Side-chain replacements in a nanobody against a phosphopantetheine-binding protein

The target was a phosphopantetheine-binding protein from Micrococcales: MDQIEFMQLIEETLEAESGTLSYTDRLDEIDWDSLANISFIAEVDNRLGVTVNSEQLAKSLTIADLFDTIKVAIQAQ

The starting nanobody, numbered sequentially along its chain, was: QVQLVESGGGLVQAGGSLRLSCAASGITGSLYVSGWYRQAPGKERELVAGIASSGGITYYADSVKGRFTISRDNAKNTVYLQMNSLKPEDTAVYYCAARVGRSLSSPYWGQGTQVTVSS

Here is the predicted structure of the unmutated complex.
């Protein structure tokens, strides 16, 4: 999964128009709540068959941090 | 229209158990993700437990691990919270929250059910 594909996933998930989000956007300034972490783990498992580290996810502050959780999960396989 | 209705709250002595239920109506298909939040007087609402539609992915707050179990019945569109070994600190209004689809937009919320644990 590359940066373009990941941003498309986030745009679909947040129902955001294309081009309205940035990797530097903070999760606490968008509609990313604590239940969204569970949805994200489920979505990544469903699409990619990998398990995101929940402790790393809990420390995530930006959309870029979310993408890092996927990169780490793929490498740990 | 989607509605979430909590039940099972009440007054219980410390060390007791309660089982909360959250029944969803007005949906087509299954809930994608569900969770139980709680809010004690003077505190912020916190996620206590969550479960994905697959049922294999769960979350528990550290304060409830080993005591609370979240589960779901997809056929009934119902989410349960089994609360064992209850403490006075668990006293709060418990809210069910859920997303119907894979979108991470704002979840649906129930009205809440009071849980009071007396010493």
């Amino acid at each position: 999964m590359d940066q373009i594909e990941f941003m498309q996933l986030i745009e679909e998930t947040l129902e955001a128009e294309s081009g309205t989000l940035s990797y530097t956007d903070r999760l606490d300034e968008i509609d990313w709540d604590s239940l969204a972490n569970i949805s994200f783990i489920a979505e990544v498992d469903n699409r990619l068959g990998v398990t995101v580290n929940s402790e790393q996810l809990a420390k995530s502050l930006t959309i870029a941090d979310l993408f890092d959780t996927i990169k780490v999960a793929i490498q740990a396989q | 229209q989607v509605q979430l209705v909590e039940s099972g709250g009440g007054l219980v002595q410390a060390g007791g158990s309660l089982r909360l239920s959250c029944a969803a109506s007005g949906i087509t298909g299954s809930l994608y993700v569900s969770g139980w939040y709680r809010q004690a007087p003077g505190k912020e609402r916190e996620l206590v437990a969550g479960i994905a539609s697959s049922g294999g992915i769960t979350y528990y707050a550290d304060s409830v691990k080993g005591r609370f179990t979240i589960s779901r019945d997809n056929a009934k569109n119902t989410v349960y919270l089994q609360m064992n070994s209850l403490k006075p600190e668990d006293t709060a209004v418990y809210y069910c929250a859920a997303r119907v689809g894979r979108s991470l937009s704002s979840p649906y919320w129930g009205q809440g059910t009071q849980v009071t644990v007396s010493s």

All structures and outcomes here were computed predictions, and none was measured in a laboratory.

1. The first variant changed glycine 35 to glutamine in the binder's CDR1, where the glycine had only grazed target Leu35. The predicted verdict was much weaker binding than the parent, meaning the best design so far. No reliable pose emerged, but there was probably little room for a side chain so close to the target leucine.

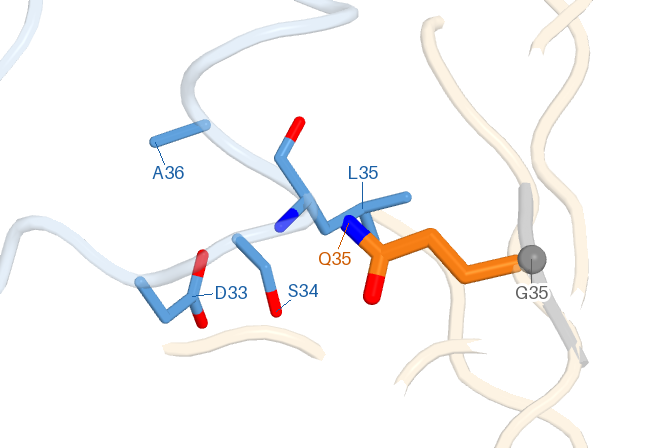
Glycine 35 to glutamine, laid onto the parent's pose near target Ser34 and Leu35, with the old residue gray, the new one orange and the target blue. The close-ups each come from a single predicted structure, whose polar contacts are dashed; the text follows the consensus of the predictions, so the two can differ.

2. In CDR2, binder tyrosine 59, which rested against target Ile38, was changed to leucine. The modeled complex suggested about the same binding, and the parent was kept. Leucine also lay against Ile38, so this nonpolar contact apparently did not require an aromatic ring.

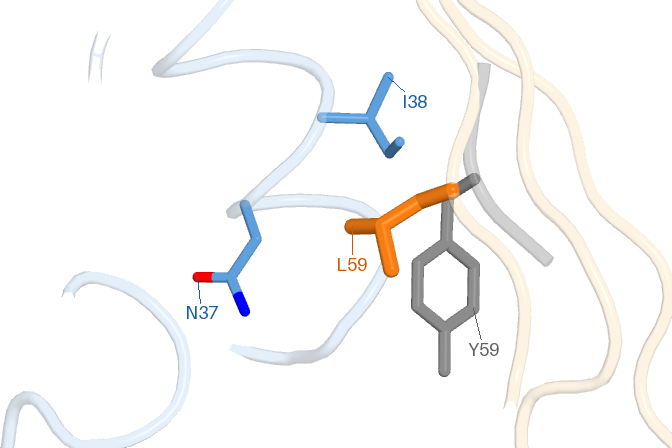
Tyrosine 59 to leucine, beside target Asn37 and Ile38.

3. Binder valine 33, a CDR1 residue nestled against target Leu35 and Ile38, was changed to proline. Far weaker binding was computed, and the variant could not be placed with confidence. Proline restricts the backbone and lacks an amide hydrogen, so it may have distorted the segment facing this hydrophobic patch.

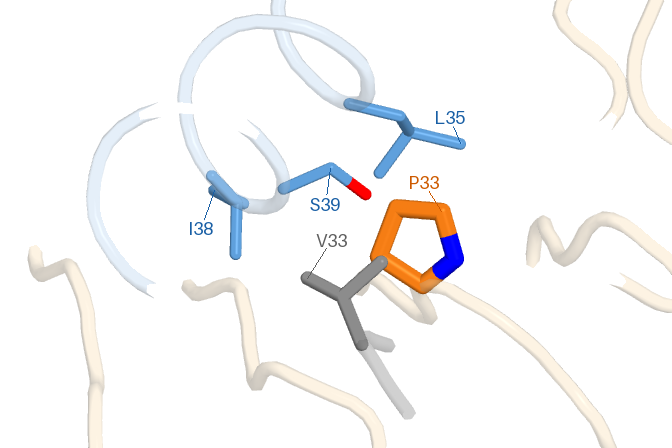
Valine 33 to proline, with target Leu35, Ile38 and Ser39.

4. Binder isoleucine 51, at the fringe of target Ile38, was changed to valine. When this CDR2 replacement entered the parent, predicted binding held steady, and it was not carried forward. The light contact persisted, suggesting that the lost methyl group mattered little. A new salt bridge elsewhere, from binder Arg102 to target Glu12, brought no evident benefit.

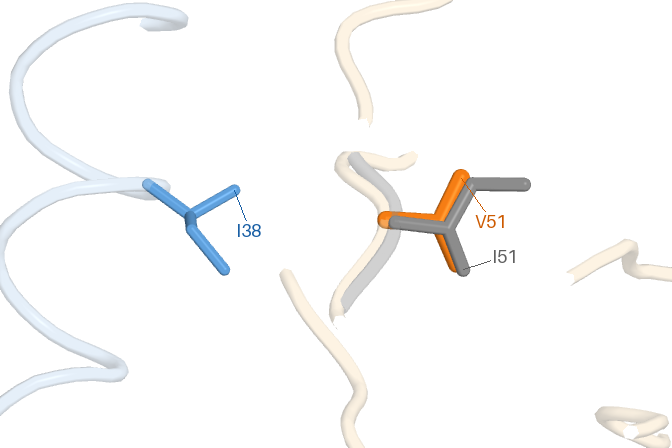
Isoleucine 51 to valine, next to target Ile38.

5. Binder tyrosine 32 was changed to arginine in CDR1. The tyrosine had leaned on target Ser39 and hydrogen-bonded to target Glu43. In the prediction, the replacement seemed to hurt binding, and the pose was uncertain. Although arginine can pair with glutamate, its flexible chain was perhaps a poor substitute for a rigid ring carrying a hydroxyl.

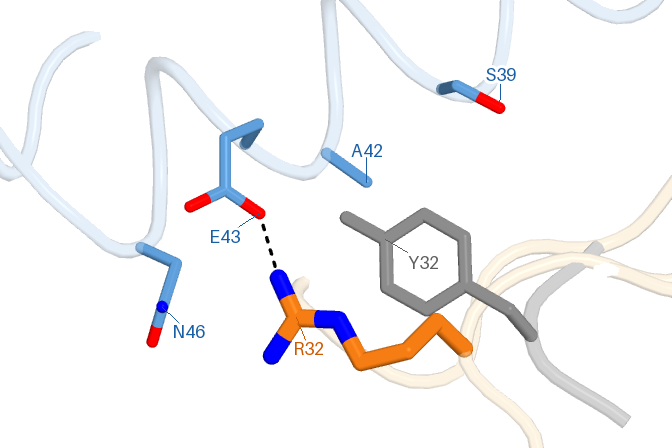
Tyrosine 32 to arginine, with target Ser39, Ala42, Glu43 and Asn46.

6. The next variant changed the same binder residue, tyrosine 32, to asparagine. With this replacement, the binder's predicted hold loosened, again without a dependable pose. Asparagine can form hydrogen bonds, but was probably too short to cover target Ser39 and reach Glu43 as tyrosine had.

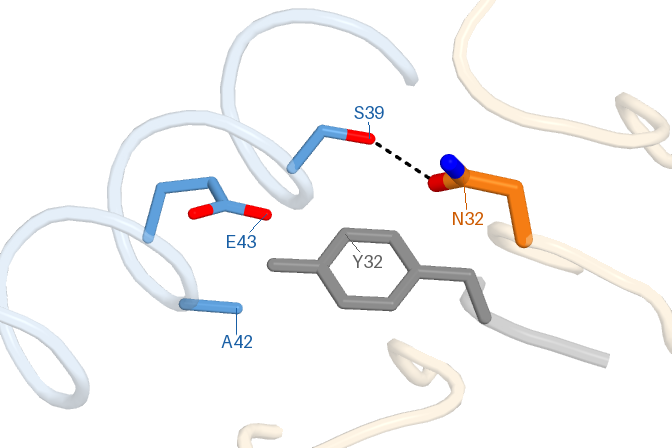
Tyrosine 32 to asparagine, with target Ser39, Ala42 and Glu43.

7. Binder isoleucine 57, which lay against target Ile41, Ala42 and Asp45, was changed to arginine. The computed call on this CDR2 replacement was better binding, and the variant became the parent. Arginine kept those contacts and added a salt bridge to Asp45, so its aliphatic stem and charged tip plausibly suited a nonpolar patch with an acidic edge. Elsewhere, binder Leu47 gained contact with target Ile38, and binder Leu104 exchanged target Thr13 for Ile30.

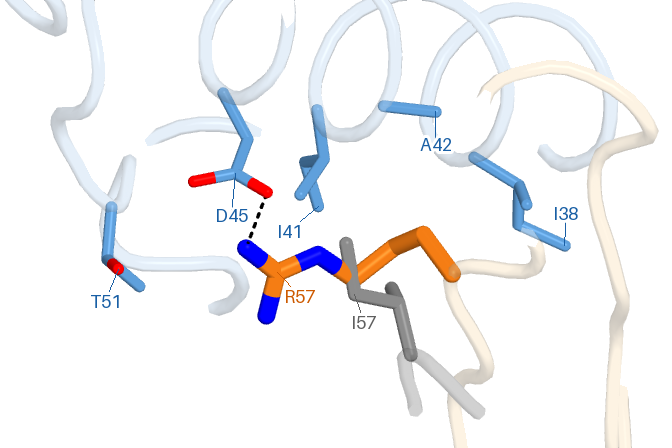
Isoleucine 57 to arginine, with target Ile41, Ala42 and Asp45.

8. Two binder replacements came together, glycine 55 to lysine in CDR2 and arginine 102 to histidine in CDR3. The glycine had no consistent partner, while the arginine touched target Glu15 and formed a salt bridge with Glu43, near the like charge of target Arg47. The modeled complex suggested much looser binding. Lysine only brushed target Asn46, histidine made faint contact with target Thr13 and Glu43, and binder Pro107 left target Leu35. Losing the arginine's reach and charge was a plausible cause, though the two effects could not be separated.

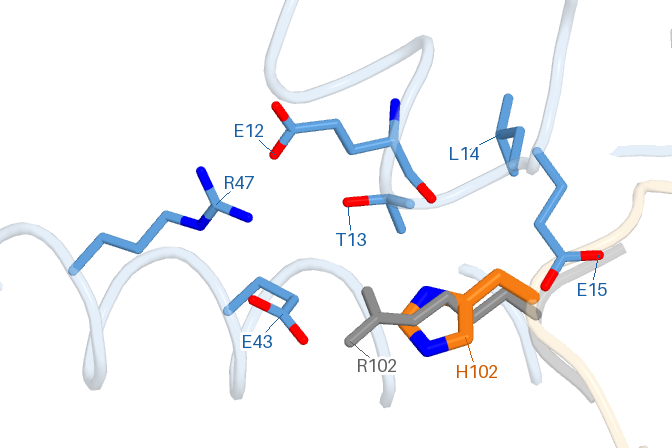
Arginine 102 to histidine, with target Thr13, Glu15, Glu43 and Arg47.

9. At the base of CDR3, binder alanine 97, in slight contact with target Leu35, was changed to asparagine. The computation gave far weaker binding and no trustworthy pose. A larger, polar side chain may have crowded the space that received the target leucine.

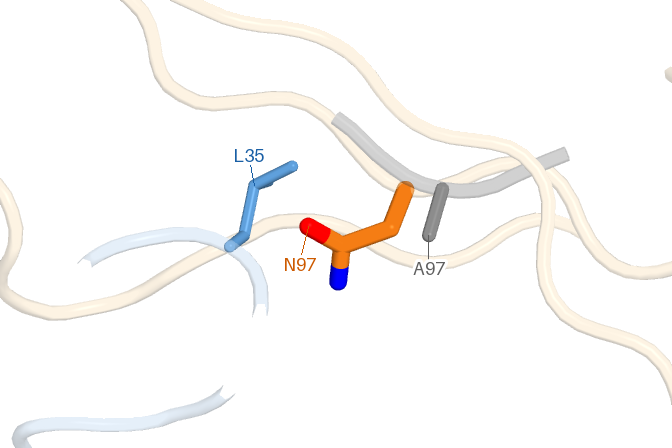
Alanine 97 to asparagine, beside target Leu35.

10. This variant changed binder glycine 35 to serine and tyrosine 59 to arginine. In the parent, the glycine skimmed target Leu35, and the tyrosine lightly touched target Ile38 and Ser54. When both replacements were introduced, predicted binding declined sharply, leaving the new contacts uncertain. Crowding of Leu35 would fit the earlier glutamine result, but a charge beside hydrophobic Ile38 could also have contributed.

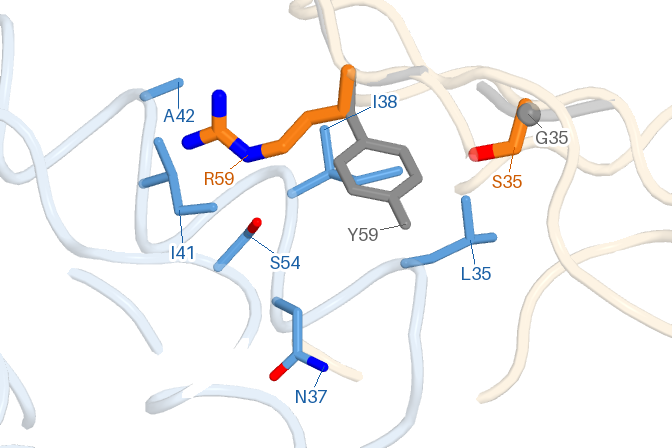
Tyrosine 59 to arginine and glycine 35 to serine, laid onto the parent's pose near target Leu35, Ile38 and Ser54.

11. Binder valine 33 to isoleucine was combined with arginine 57 to leucine. The valine had met target Leu35 and Ile38, and the arginine had lain along target Ile41 and Ala42 while pairing with Asp45. As modeled, the combination seemed to hurt binding badly, and no pose was convincing. Extra bulk at position 33, lost charge at 57, or both could have been responsible.

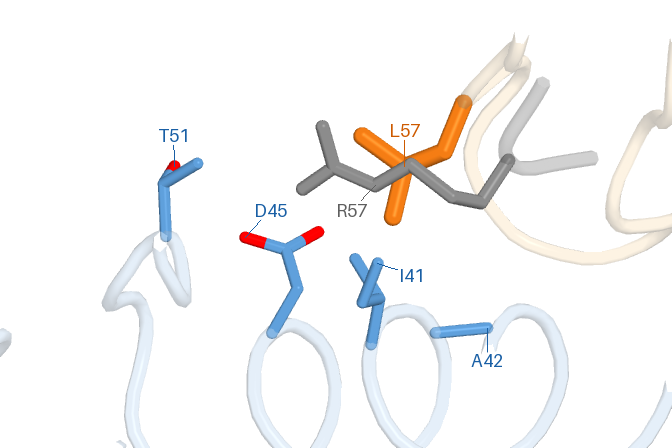
Arginine 57 to leucine, with target Ile41, Ala42 and Asp45.

12. In CDR3, binder arginine 99, the salt-bridge partner of target Asp33, was changed to proline. With proline there, the predicted grip loosened greatly and the binder's placement was unresolved. Proline could not supply the charge pair, and may also have bent the loop.

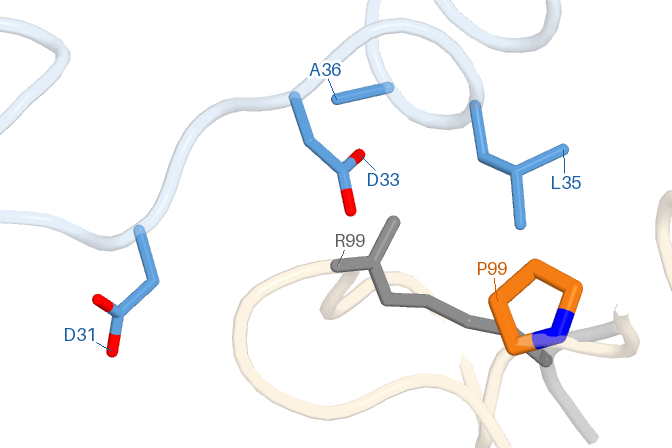
Arginine 99 to proline, laid onto the parent's pose near target Asp31, Asp33 and Leu35.

13. Binder arginine 102, which contacted target Glu15 and Glu43, was changed to tryptophan. The predicted verdict was far worse binding, with no reliable geometry. As the histidine variant had also suggested, this largely acidic surface probably preferred a flexible, positive side chain to a ring.

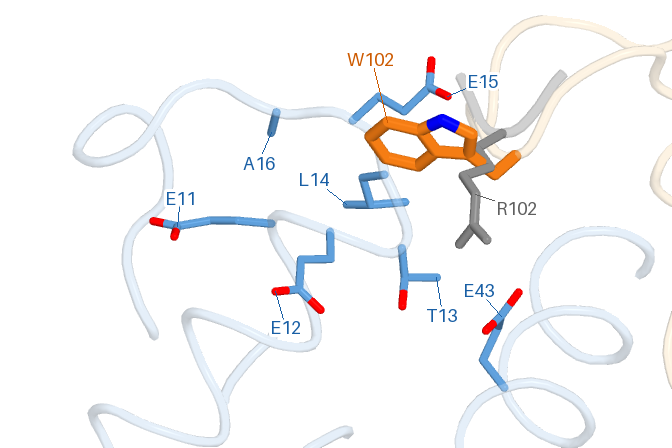
Arginine 102 to tryptophan, laid onto the parent's pose near target Glu12, Glu15 and Glu43.

14. Binder serine 54, a CDR2 residue just within reach of target Ala42, Glu43 and Asn46, was changed to threonine. The modeled complex suggested much tighter binding, and this variant became the parent. Threonine settled against those residues and hydrogen-bonded to Glu43, although binder Arg57 lost contact with target Ile41. The added methyl group likely filled a small gap and helped orient the hydroxyl.

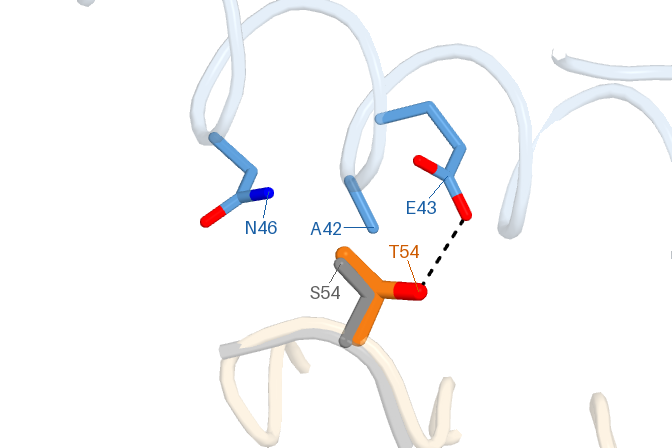
Serine 54 to threonine, with target Ala42, Glu43 and Asn46.

15. Binder tyrosine 32 to isoleucine was paired with proline 107 to arginine. The tyrosine had engaged target Ser39 and Glu43, and the CDR3 proline had rested on target Leu35. Much weaker binding was computed for the pair. Arginine formed salt bridges with target Asp31 and Asp33, but isoleucine scarcely reached target Glu15 and Ser39, and binder Tyr37 lost its hydrogen bond to target Ser34. The new charge pairs apparently could not repay the lost packing and hydrogen bonds, though neither replacement could be blamed alone.

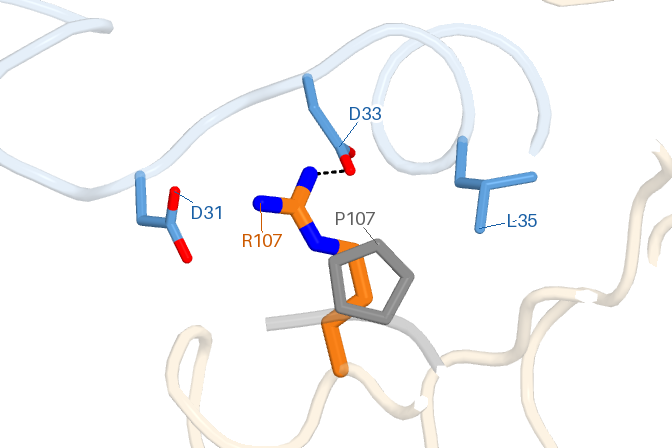
Proline 107 to arginine, with target Asp31, Asp33 and Leu35.

16. Binder arginine 57, then touching target Ala42 and paired with Asp45, was changed back to isoleucine. When this reversal was made in the parent, predicted binding fell steeply. Isoleucine contacted target Ile41, Ala42 and Asp45 without a salt bridge, and binder Thr54 lost both its packing on target Ala42 and its hydrogen bond to Glu43. Arginine may therefore have helped seat the neighboring part of CDR2.

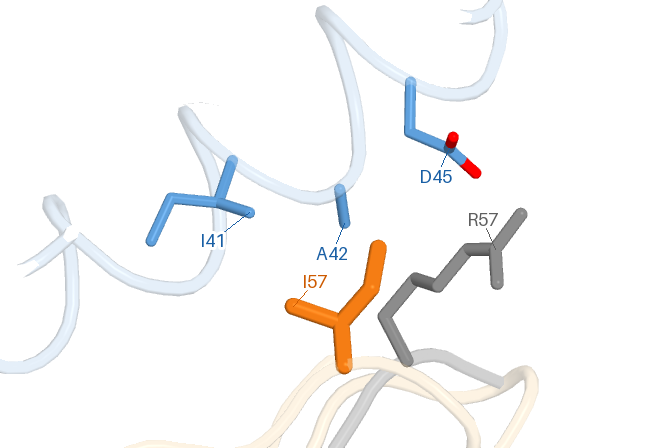
Arginine 57 to isoleucine, with target Ile41, Ala42 and Asp45.

17. Two replacements were made in the binder's CDR3, serine 103 to arginine and serine 106 to proline. The first serine had grazed target Leu14 and Glu15, and the second had no lasting contact. In the prediction, the pair seemed to help binding, and both were carried forward. Arginine lay against target Glu15 and hydrogen-bonded to its backbone, while proline met target Asp31 and may have stiffened the loop. Either could explain the gain. Binder Arg57 regained target Ile41 but lost its salt bridge to Asp45, suggesting that its value went beyond that bond.

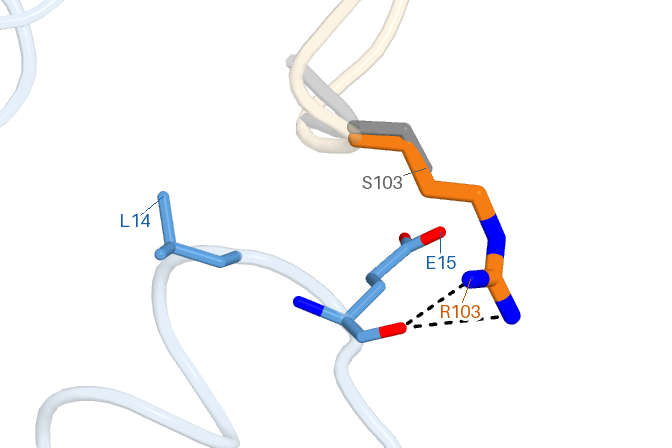
Serine 103 to arginine, beside target Leu14 and Glu15.

18. Binder leucine 104, which reached from CDR3 to target Leu14, Ile30, Asp31 and Trp32, was changed to valine. With valine, the predicted hold became far looser, and the parent was retained. Valine kept target Asp31 and Trp32 and gained Ala36, but lost Leu14 and Ile30. It was probably too short to fill this hydrophobic site, and the return of the salt bridge from binder Arg57 to target Asp45 did not compensate.

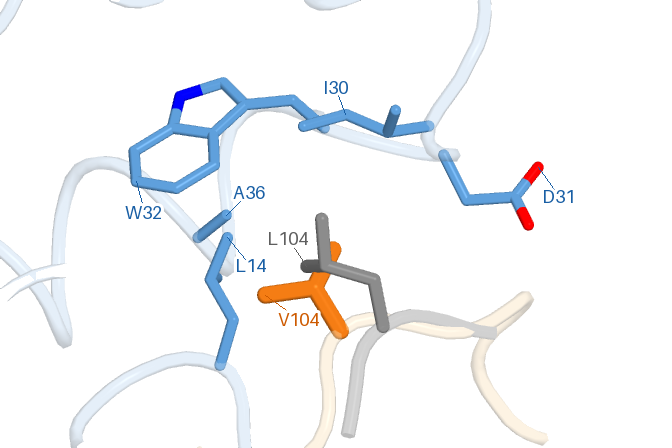
Leucine 104 to valine, with target Leu14, Ile30, Asp31, Trp32 and Ala36.

The best design was variant 17, which carried serine 54 to threonine, isoleucine 57 to arginine, serine 103 to arginine and serine 106 to proline. It had a confidently modeled interface and was predicted to bind far better than the starting nanobody.

Its sequence was: QVQLVESGGGLVQAGGSLRLSCAASGITGSLYVSGWYRQAPGKERELVAGIASTGGRTYYADSVKGRFTISRDNAKNTVYLQMNSLKPEDTAVYYCAARVGRRLSPPYWGQGTQVTVSS

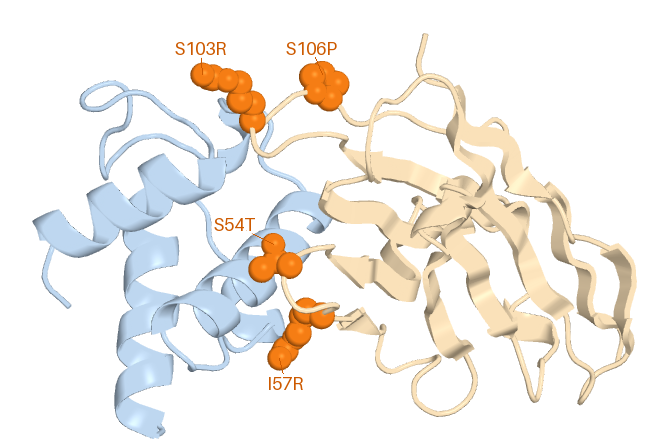
The whole final complex, with the target pale blue, the binder pale orange and the side chains that differ from the start as orange spheres.

The predictions favored a binder that fitted closely around target Leu35 and Ile38, using Val33, Pro107 and framework Tyr37 and Leu47, with small Gly35 and Ala97 apparently leaving room. Along the target surface from Ser39 to Asn46, they favored an aromatic ring with a hydroxyl at binder position 32, threonine at 54 and arginine at 57. In CDR3, they favored leucine at 104, long enough to reach target Leu14 and Ile30, and arginines at 99 and 102 facing target Asp33 and the acidic region around Glu15. Binder Arg103 and Pro106 were supported only as a pair.

Binder positions 51 and 59 tolerated smaller hydrophobic residues. The predictions argued against added bulk at 35 or 97, proline at 33 or 99, a bulky ring at 102, a shorter side chain at 104, and giving up established packing and hydrogen bonds for extra salt bridges.